Nanobody edits against archaeal 30S ribosomal protein S9

Target, 30S ribosomal protein S9 from Archaea: MILTKGKRKEAVARAKLVKGNGIIKISGVSVELIKPVEIRELILEPVNFSNITKEIASSSNIYVNVKGGGASGQAQAARNAIAKAIAAAANSDIVRKAYMRYDRTLLIDDVRQVEPKKFLGPKARARFQTSYR

Starting nanobody, numbered sequentially rather than by an antibody scheme: EVQLVESGGGLVQAGGSLRLSCAASGSSFSSNPLRWYRQAPGKQRELVASISYEGVTLYVDSVKGRFTISRDNAENTLYLQMNSLKPEDTAVYYCWDDDNPSFDDKYWGQGTQVTVSS

Predicted complex (target, then binder):
């Protein structure tokens, strides 16, 4: 059993991944019933990402509980929690590395959007160089 | 009000090719993934392909090997090269920037019509 947490602004998603036959539910609703289609496709992106991720998802059941935020934020939080669960279920770093190269928000909470945009001065952020972090 | 401008659509015979382009009017594309969607008559809009800022691509199975998504970050332009076109590819094609806060209608462009005759 794998437990993960995804976050997007105010939205929080908690995923449980167990052995199964490909069931995916978001707050009790089958992901196939979610509307609009763009939201459903966004949530399923980590599932449909590669043959490896499809295989992991098809042999698993993934249950996600979302709360907070709006519909788009909840979808991003669910996407993040599912991606973390699939990456953890993989036996190697191949999935995690592929997700990171494609879109870092699949595995990393988007906390930079909640940081205050204050009078730090334009050079404080522009001159912070972390070339090897 | 319209932020994205798609172009390059047209009428072609099955097996033909088209190249779609997309530019953002009055603004630049973000560093988030960019996508192509399509909407056939009477159907919901569906994902076709996506590309990250670093050039990593994803395709839906029905277009793999036939379509190539690309982006030119310096020219702020997104492309979709469509080869071996089939009648089921007939749709209005839309580009999309993942930086948009929602899928509200105001964020979509006019699209470009692709019609593939048998």

Nothing here is measured at the bench; all structures and effects on binding are computed predictions.

1. Model output for P33D: greatly impaired binding to the target. In the parent, CDR1 residue P33 rests against target Y102 and D103. The mutant has no reliable placement on the target, so its contacts are unknown. Aspartate would bring a negative charge next to target D103, making repulsion a plausible cause. The starting design remains the parent.

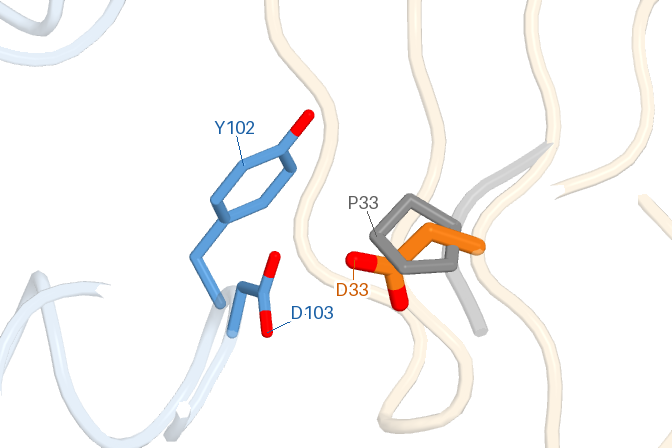
P33D overlaid on the parent's pose near target Y102 and D103, with the old side chain gray, the new one orange and target residues blue. Here and below, any dashes link polar atoms that lie close in one sampled model; the discussion ignores those that don't recur across predictions.

2. Against the target, the S52D form is predicted to perform far worse than the parent. S52 in CDR2 lies against target Y102, and with aspartate there the model settles on no clear complex. A carboxylate is costly to remove from water, and an aromatic neighbor probably offers little in return. The edit is dropped.

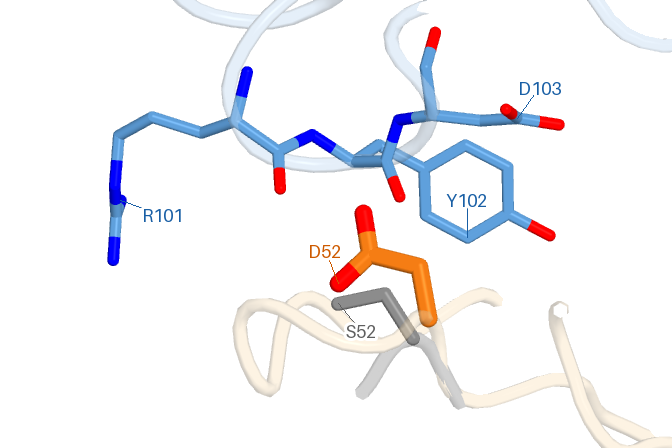
S52D overlaid on the parent's pose, with target R101, Y102 and D103.

3. If L58F is applied to the binder, binding is expected to go down sharply. L58 in CDR2 nestles among target E45, F49 and Y102, whereas the mutant cannot be placed with confidence. Phenylalanine is also hydrophobic, which suggests that the difficulty is the shape of its broad, rigid ring. L58 stays.

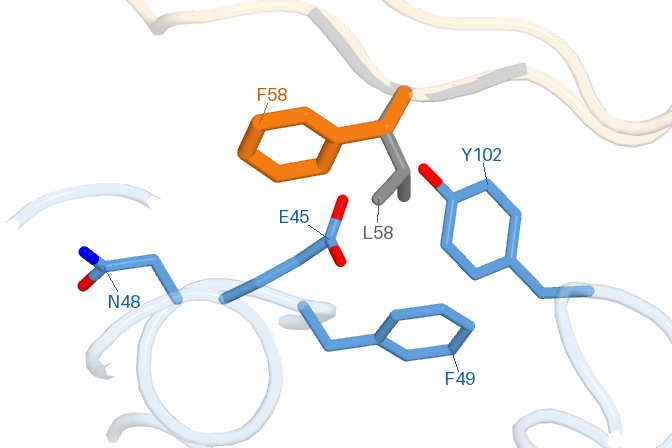
L58F overlaid on the parent's pose, with target E45, N48, F49 and Y102.

4. E54D with S102L yields a binder predicted to grip the target less firmly than the parent. E54 in CDR2 only grazes target R101, as S102 in CDR3 does target S72. The mutant's binding geometry is uncertain, and such faint contacts neither explain the loss nor assign it to one edit. Neither edit is kept.

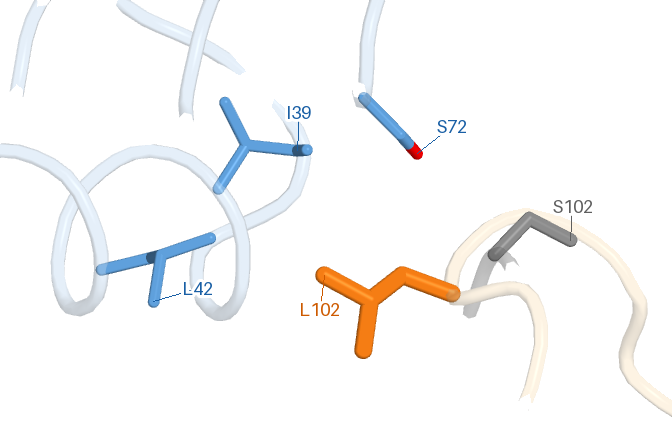
S102L overlaid on the parent's pose, with target I39, L42 and S72.

5. Model output for P101D with F103R: impaired binding to the target. In the parent's CDR3, P101 brushes target S72 and F103 leans on target E38 and I39. No dependable complex emerges for the mutant. Losing proline may loosen the loop, and losing the aromatic ring may cost packing, but the effects cannot be separated here. The parent is unchanged.

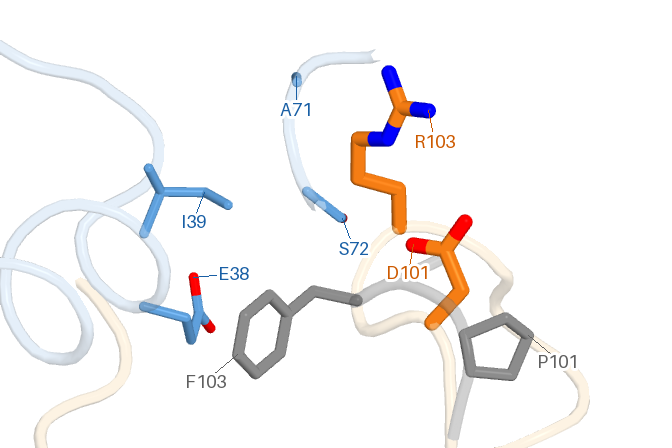
F103R and P101D overlaid on the parent's pose, with target E38, I39, A71 and S72.

6. Against the target, the form carrying S50I and L58G performs far worse than the parent in the model. In CDR2, S50 hydrogen-bonds to target Y102, while L58 touches target E45, F49 and Y102. The mutant's contacts are unresolved. Isoleucine lacks the hydroxyl and glycine removes the leucine side chain altogether, so either could undermine the hold on that tyrosine. Both are discarded.

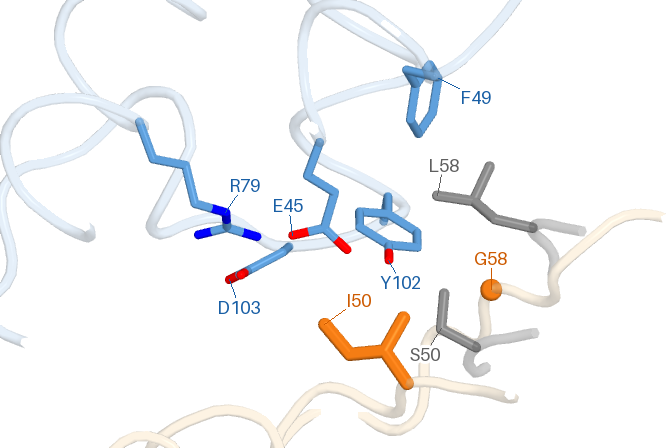
L58G and S50I, with target E45, F49, R79, Y102 and D103.

7. If F103M is applied, predicted binding falls steeply. The parent's F103 sits against target E38 and I39, and the methionine mutant has no convincing bound position. A flexible, uncharged chain may fail to reproduce the ring's packing while offering no strong polar interaction to compensate. The edit is set aside.

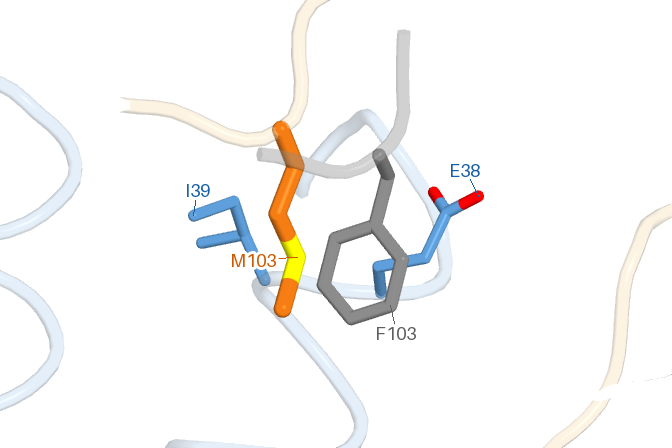
F103M, with target E38 and I39.

8. V56L yields a binder expected to hold the target less firmly than the parent. V56 in CDR2 contacts target R101 and Y102, but where the leucine would sit is unclear. The edit preserves hydrophobicity while adding length and moving the branch point, so this spot may prefer a compact side chain. V56 is retained.

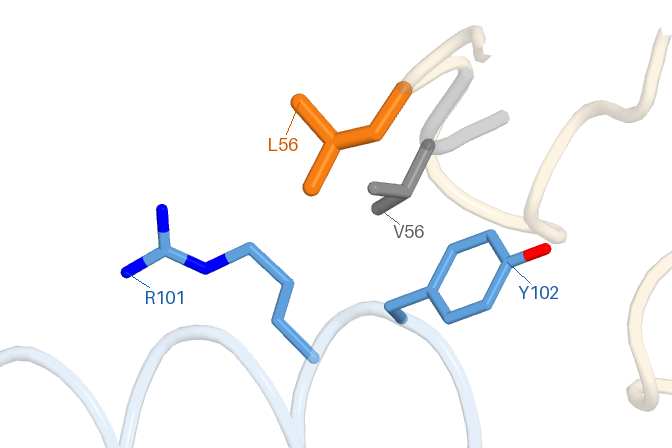
V56L, with target R101 and Y102.

9. Model output for S52M with P101L: severely impaired binding. In the parent, S52 meets target Y102 and P101 just reaches target S72; the mutant gives no trustworthy arrangement. Methionine could crowd the tyrosine, or leucine could alter the shape of CDR3, and the pair does not show which matters. Neither goes forward.

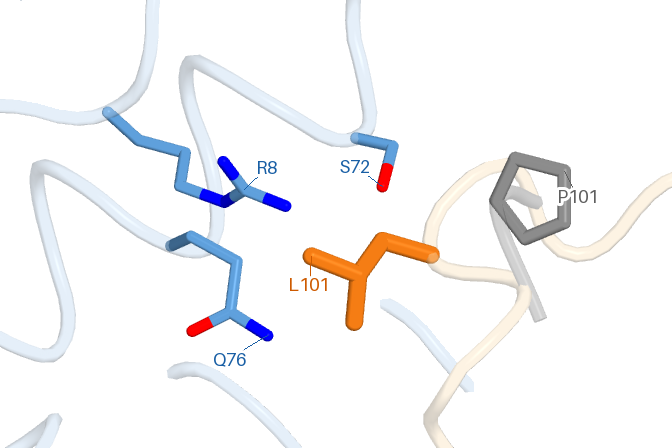
P101L, with target R8, S72 and Q76.

10. Against the target, the S52V form is computed to fare far worse than the parent. The contact between binder S52 and target Y102 gives way to an ill-defined complex. Valine is only modestly larger, but it is branched and has no hydroxyl. Together with S52D, this suggests a need for a small, neutral, polar residue. S52 stays.

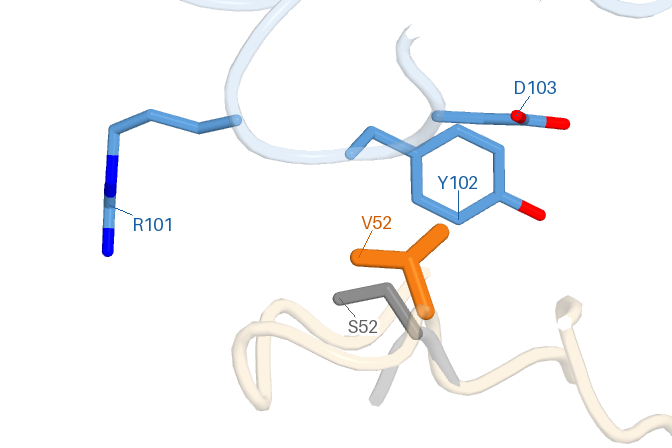
S52V overlaid on the parent's pose, with target R101, Y102 and D103.

11. If Y53I and F103R are applied, binding is predicted to go up. CDR2 position 53 has no consistent target contact before or after. In CDR3, the packing of F103 against target E38 and I39 is replaced by a salt bridge from R103 to target E38. The binder also shifts, adding a hydrogen bond from its Q44 to the backbone of target V37 and a salt bridge from its E54 to target R101. Charge pairing plausibly helps, but F103R is also in the weaker mutant 5, so it cannot take the credit alone. This mutant becomes the parent.

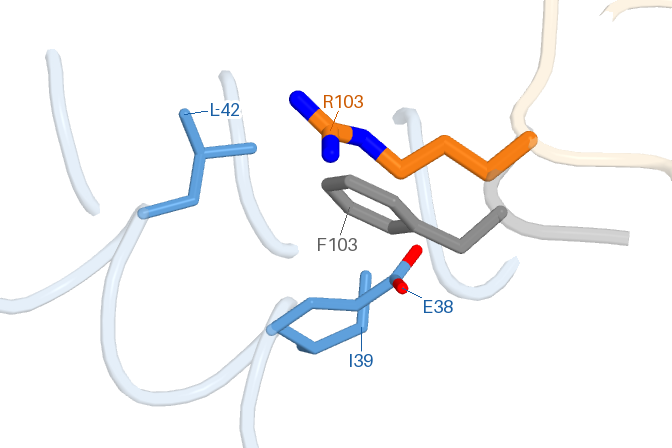
F103R, with target E38, I39 and L42.

12. R35S with L58M yields a binder whose modelled grip is far weaker than the parent's. R35 in CDR1 forms a salt bridge with target E45, although it lies near the similarly charged target R79. Binder L58 fits against target E45, F49 and Y102. The mutant cannot be reliably positioned, and the loss may reflect the missing charge pair, altered packing or both. The edits are dropped.

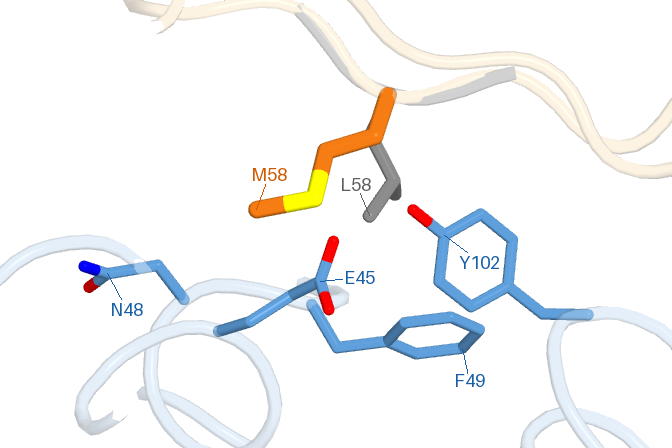
L58M overlaid on the parent's pose, with target E45, N48, F49 and Y102.

13. Model output for P33H: greatly impaired binding. The parent's P33 still rests on target Y102 and D103, while the histidine mutant has no well-defined docking position. The imidazole ring may be too bulky for a space occupied by compact proline. The parent stands.

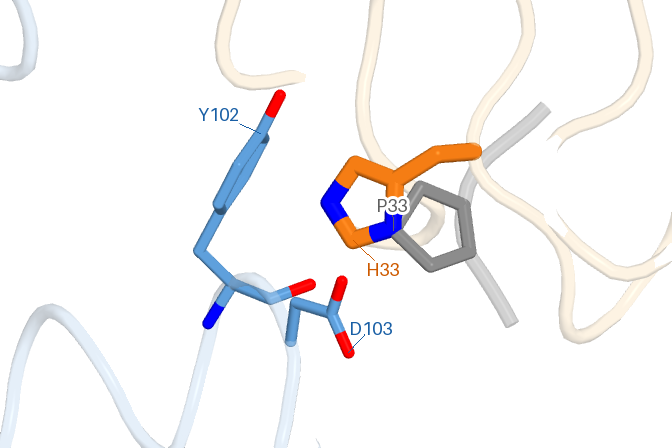
P33H, with target Y102 and D103.

14. Against the target, the form with T57A and S102N is predicted to perform better than the parent. Neither position 57 in CDR2 nor 102 in CDR3 touches the target consistently, before or after, but the binder repositions. Its S52 gains a hydrogen bond to the backbone of target Y102, and framework R45 settles against target V37. Framework L47 trades a backbone hydrogen bond to target E41 for packing against it. Hydrogen bonds from binder Q44 to target V37 and from binder S50 to target Y102 disappear. The benefit appears indirect, and the contacts do not trace it to either edit. Both are carried into the new parent.

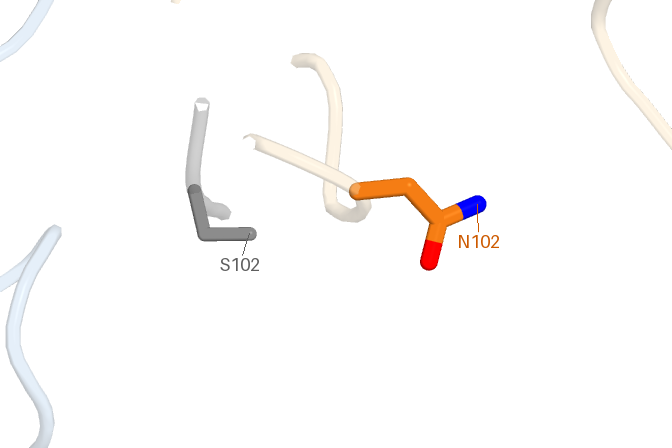
S102N, with the earlier binder overlaid on the mutant's pose and no target residue near enough to draw.

15. If S52R and R103S are applied, binding is expected to drop sharply. In the parent, S52 both touches target Y102 and hydrogen-bonds to its backbone, while binder R103 now lies against target S72. The mutant's placement is uncertain. Arginine probably overfills position 52, consistent with the earlier edits there, though shortening binder residue 103 may contribute. Neither edit is kept.

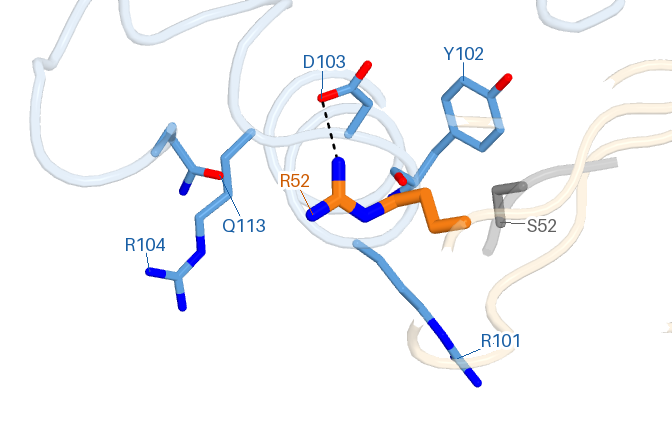
S52R, with target R101, Y102, D103, R104 and Q113.

16. P33N yields a binder predicted to grip the target more firmly than the parent. Proline's packing against target Y102 and D103 is replaced by a hydrogen bond from N33 to target D103. The binder shifts, and framework D61 recovers the salt bridge to target K54 seen in the starting design. A neutral amide may suit this spot because it donates a hydrogen bond without aspartate's charge or histidine's bulk. The edit is kept.

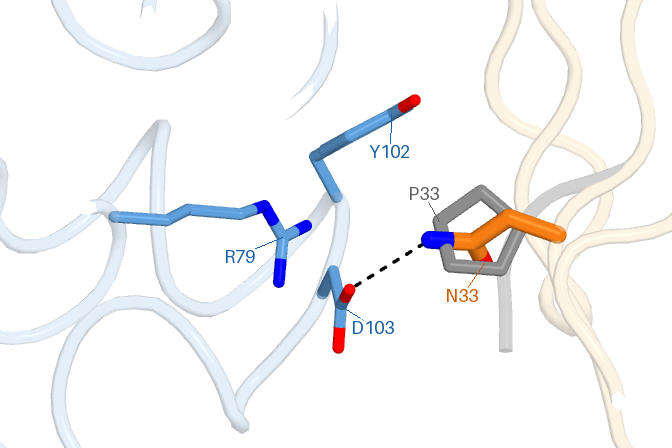
P33N, with target R79, Y102 and D103.

Mutant 16 is the best design overall, carrying P33N, Y53I, T57A, S102N and F103R. It is predicted to bind far better than the starting nanobody, and its interface is modelled with confidence.

Final sequence: EVQLVESGGGLVQAGGSLRLSCAASGSSFSSNNLRWYRQAPGKQRELVASISIEGVALYVDSVKGRFTISRDNAENTLYLQMNSLKPEDTAVYYCWDDDNPNRDDKYWGQGTQVTVSS

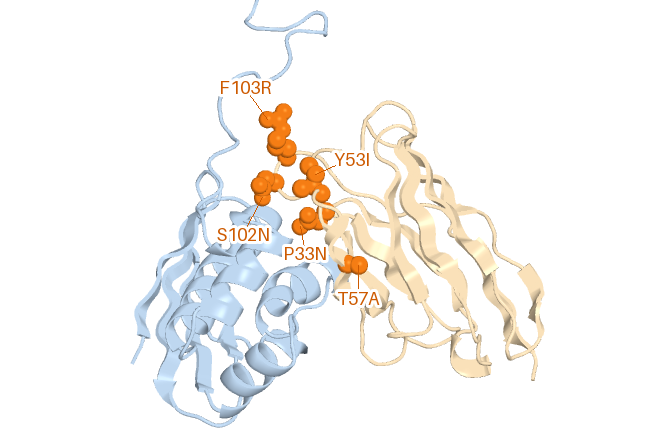
The whole final complex, with the target pale blue, the binder pale orange and side chains that differ from the start as orange spheres.

The predictions favor a close fit around target R101, Y102 and D103. On the binder, that means a small, neutral hydrogen-bond donor at 33, serine at 52 to reach the backbone of target Y102, compact valine at 56, and leucine at 58 to span target E45, F49 and Y102. Complementary charges accompany this patch, with binder R35 pairing with target E45 and binder D61 with target K54.

A second patch covers helical target residues: binder Y37 and R45 meet target V37, binder W96 and W108 meet target E38, and binder L47 meets target E41. These binder positions, like D61, are never edited, so their importance rests on the modelled structure alone. Arginine at binder 103 accompanies a predicted gain when paired with Y53I, but its salt bridge does not persist in the final interface.

The predictions disfavor acidic residues at binder 33 or 52, histidine at 33, larger side chains at 52, 56 or 58, and methionine in place of binder F103. Removing the side chain of L58 or the charge of R35 also looks risky, though that evidence comes only from paired edits.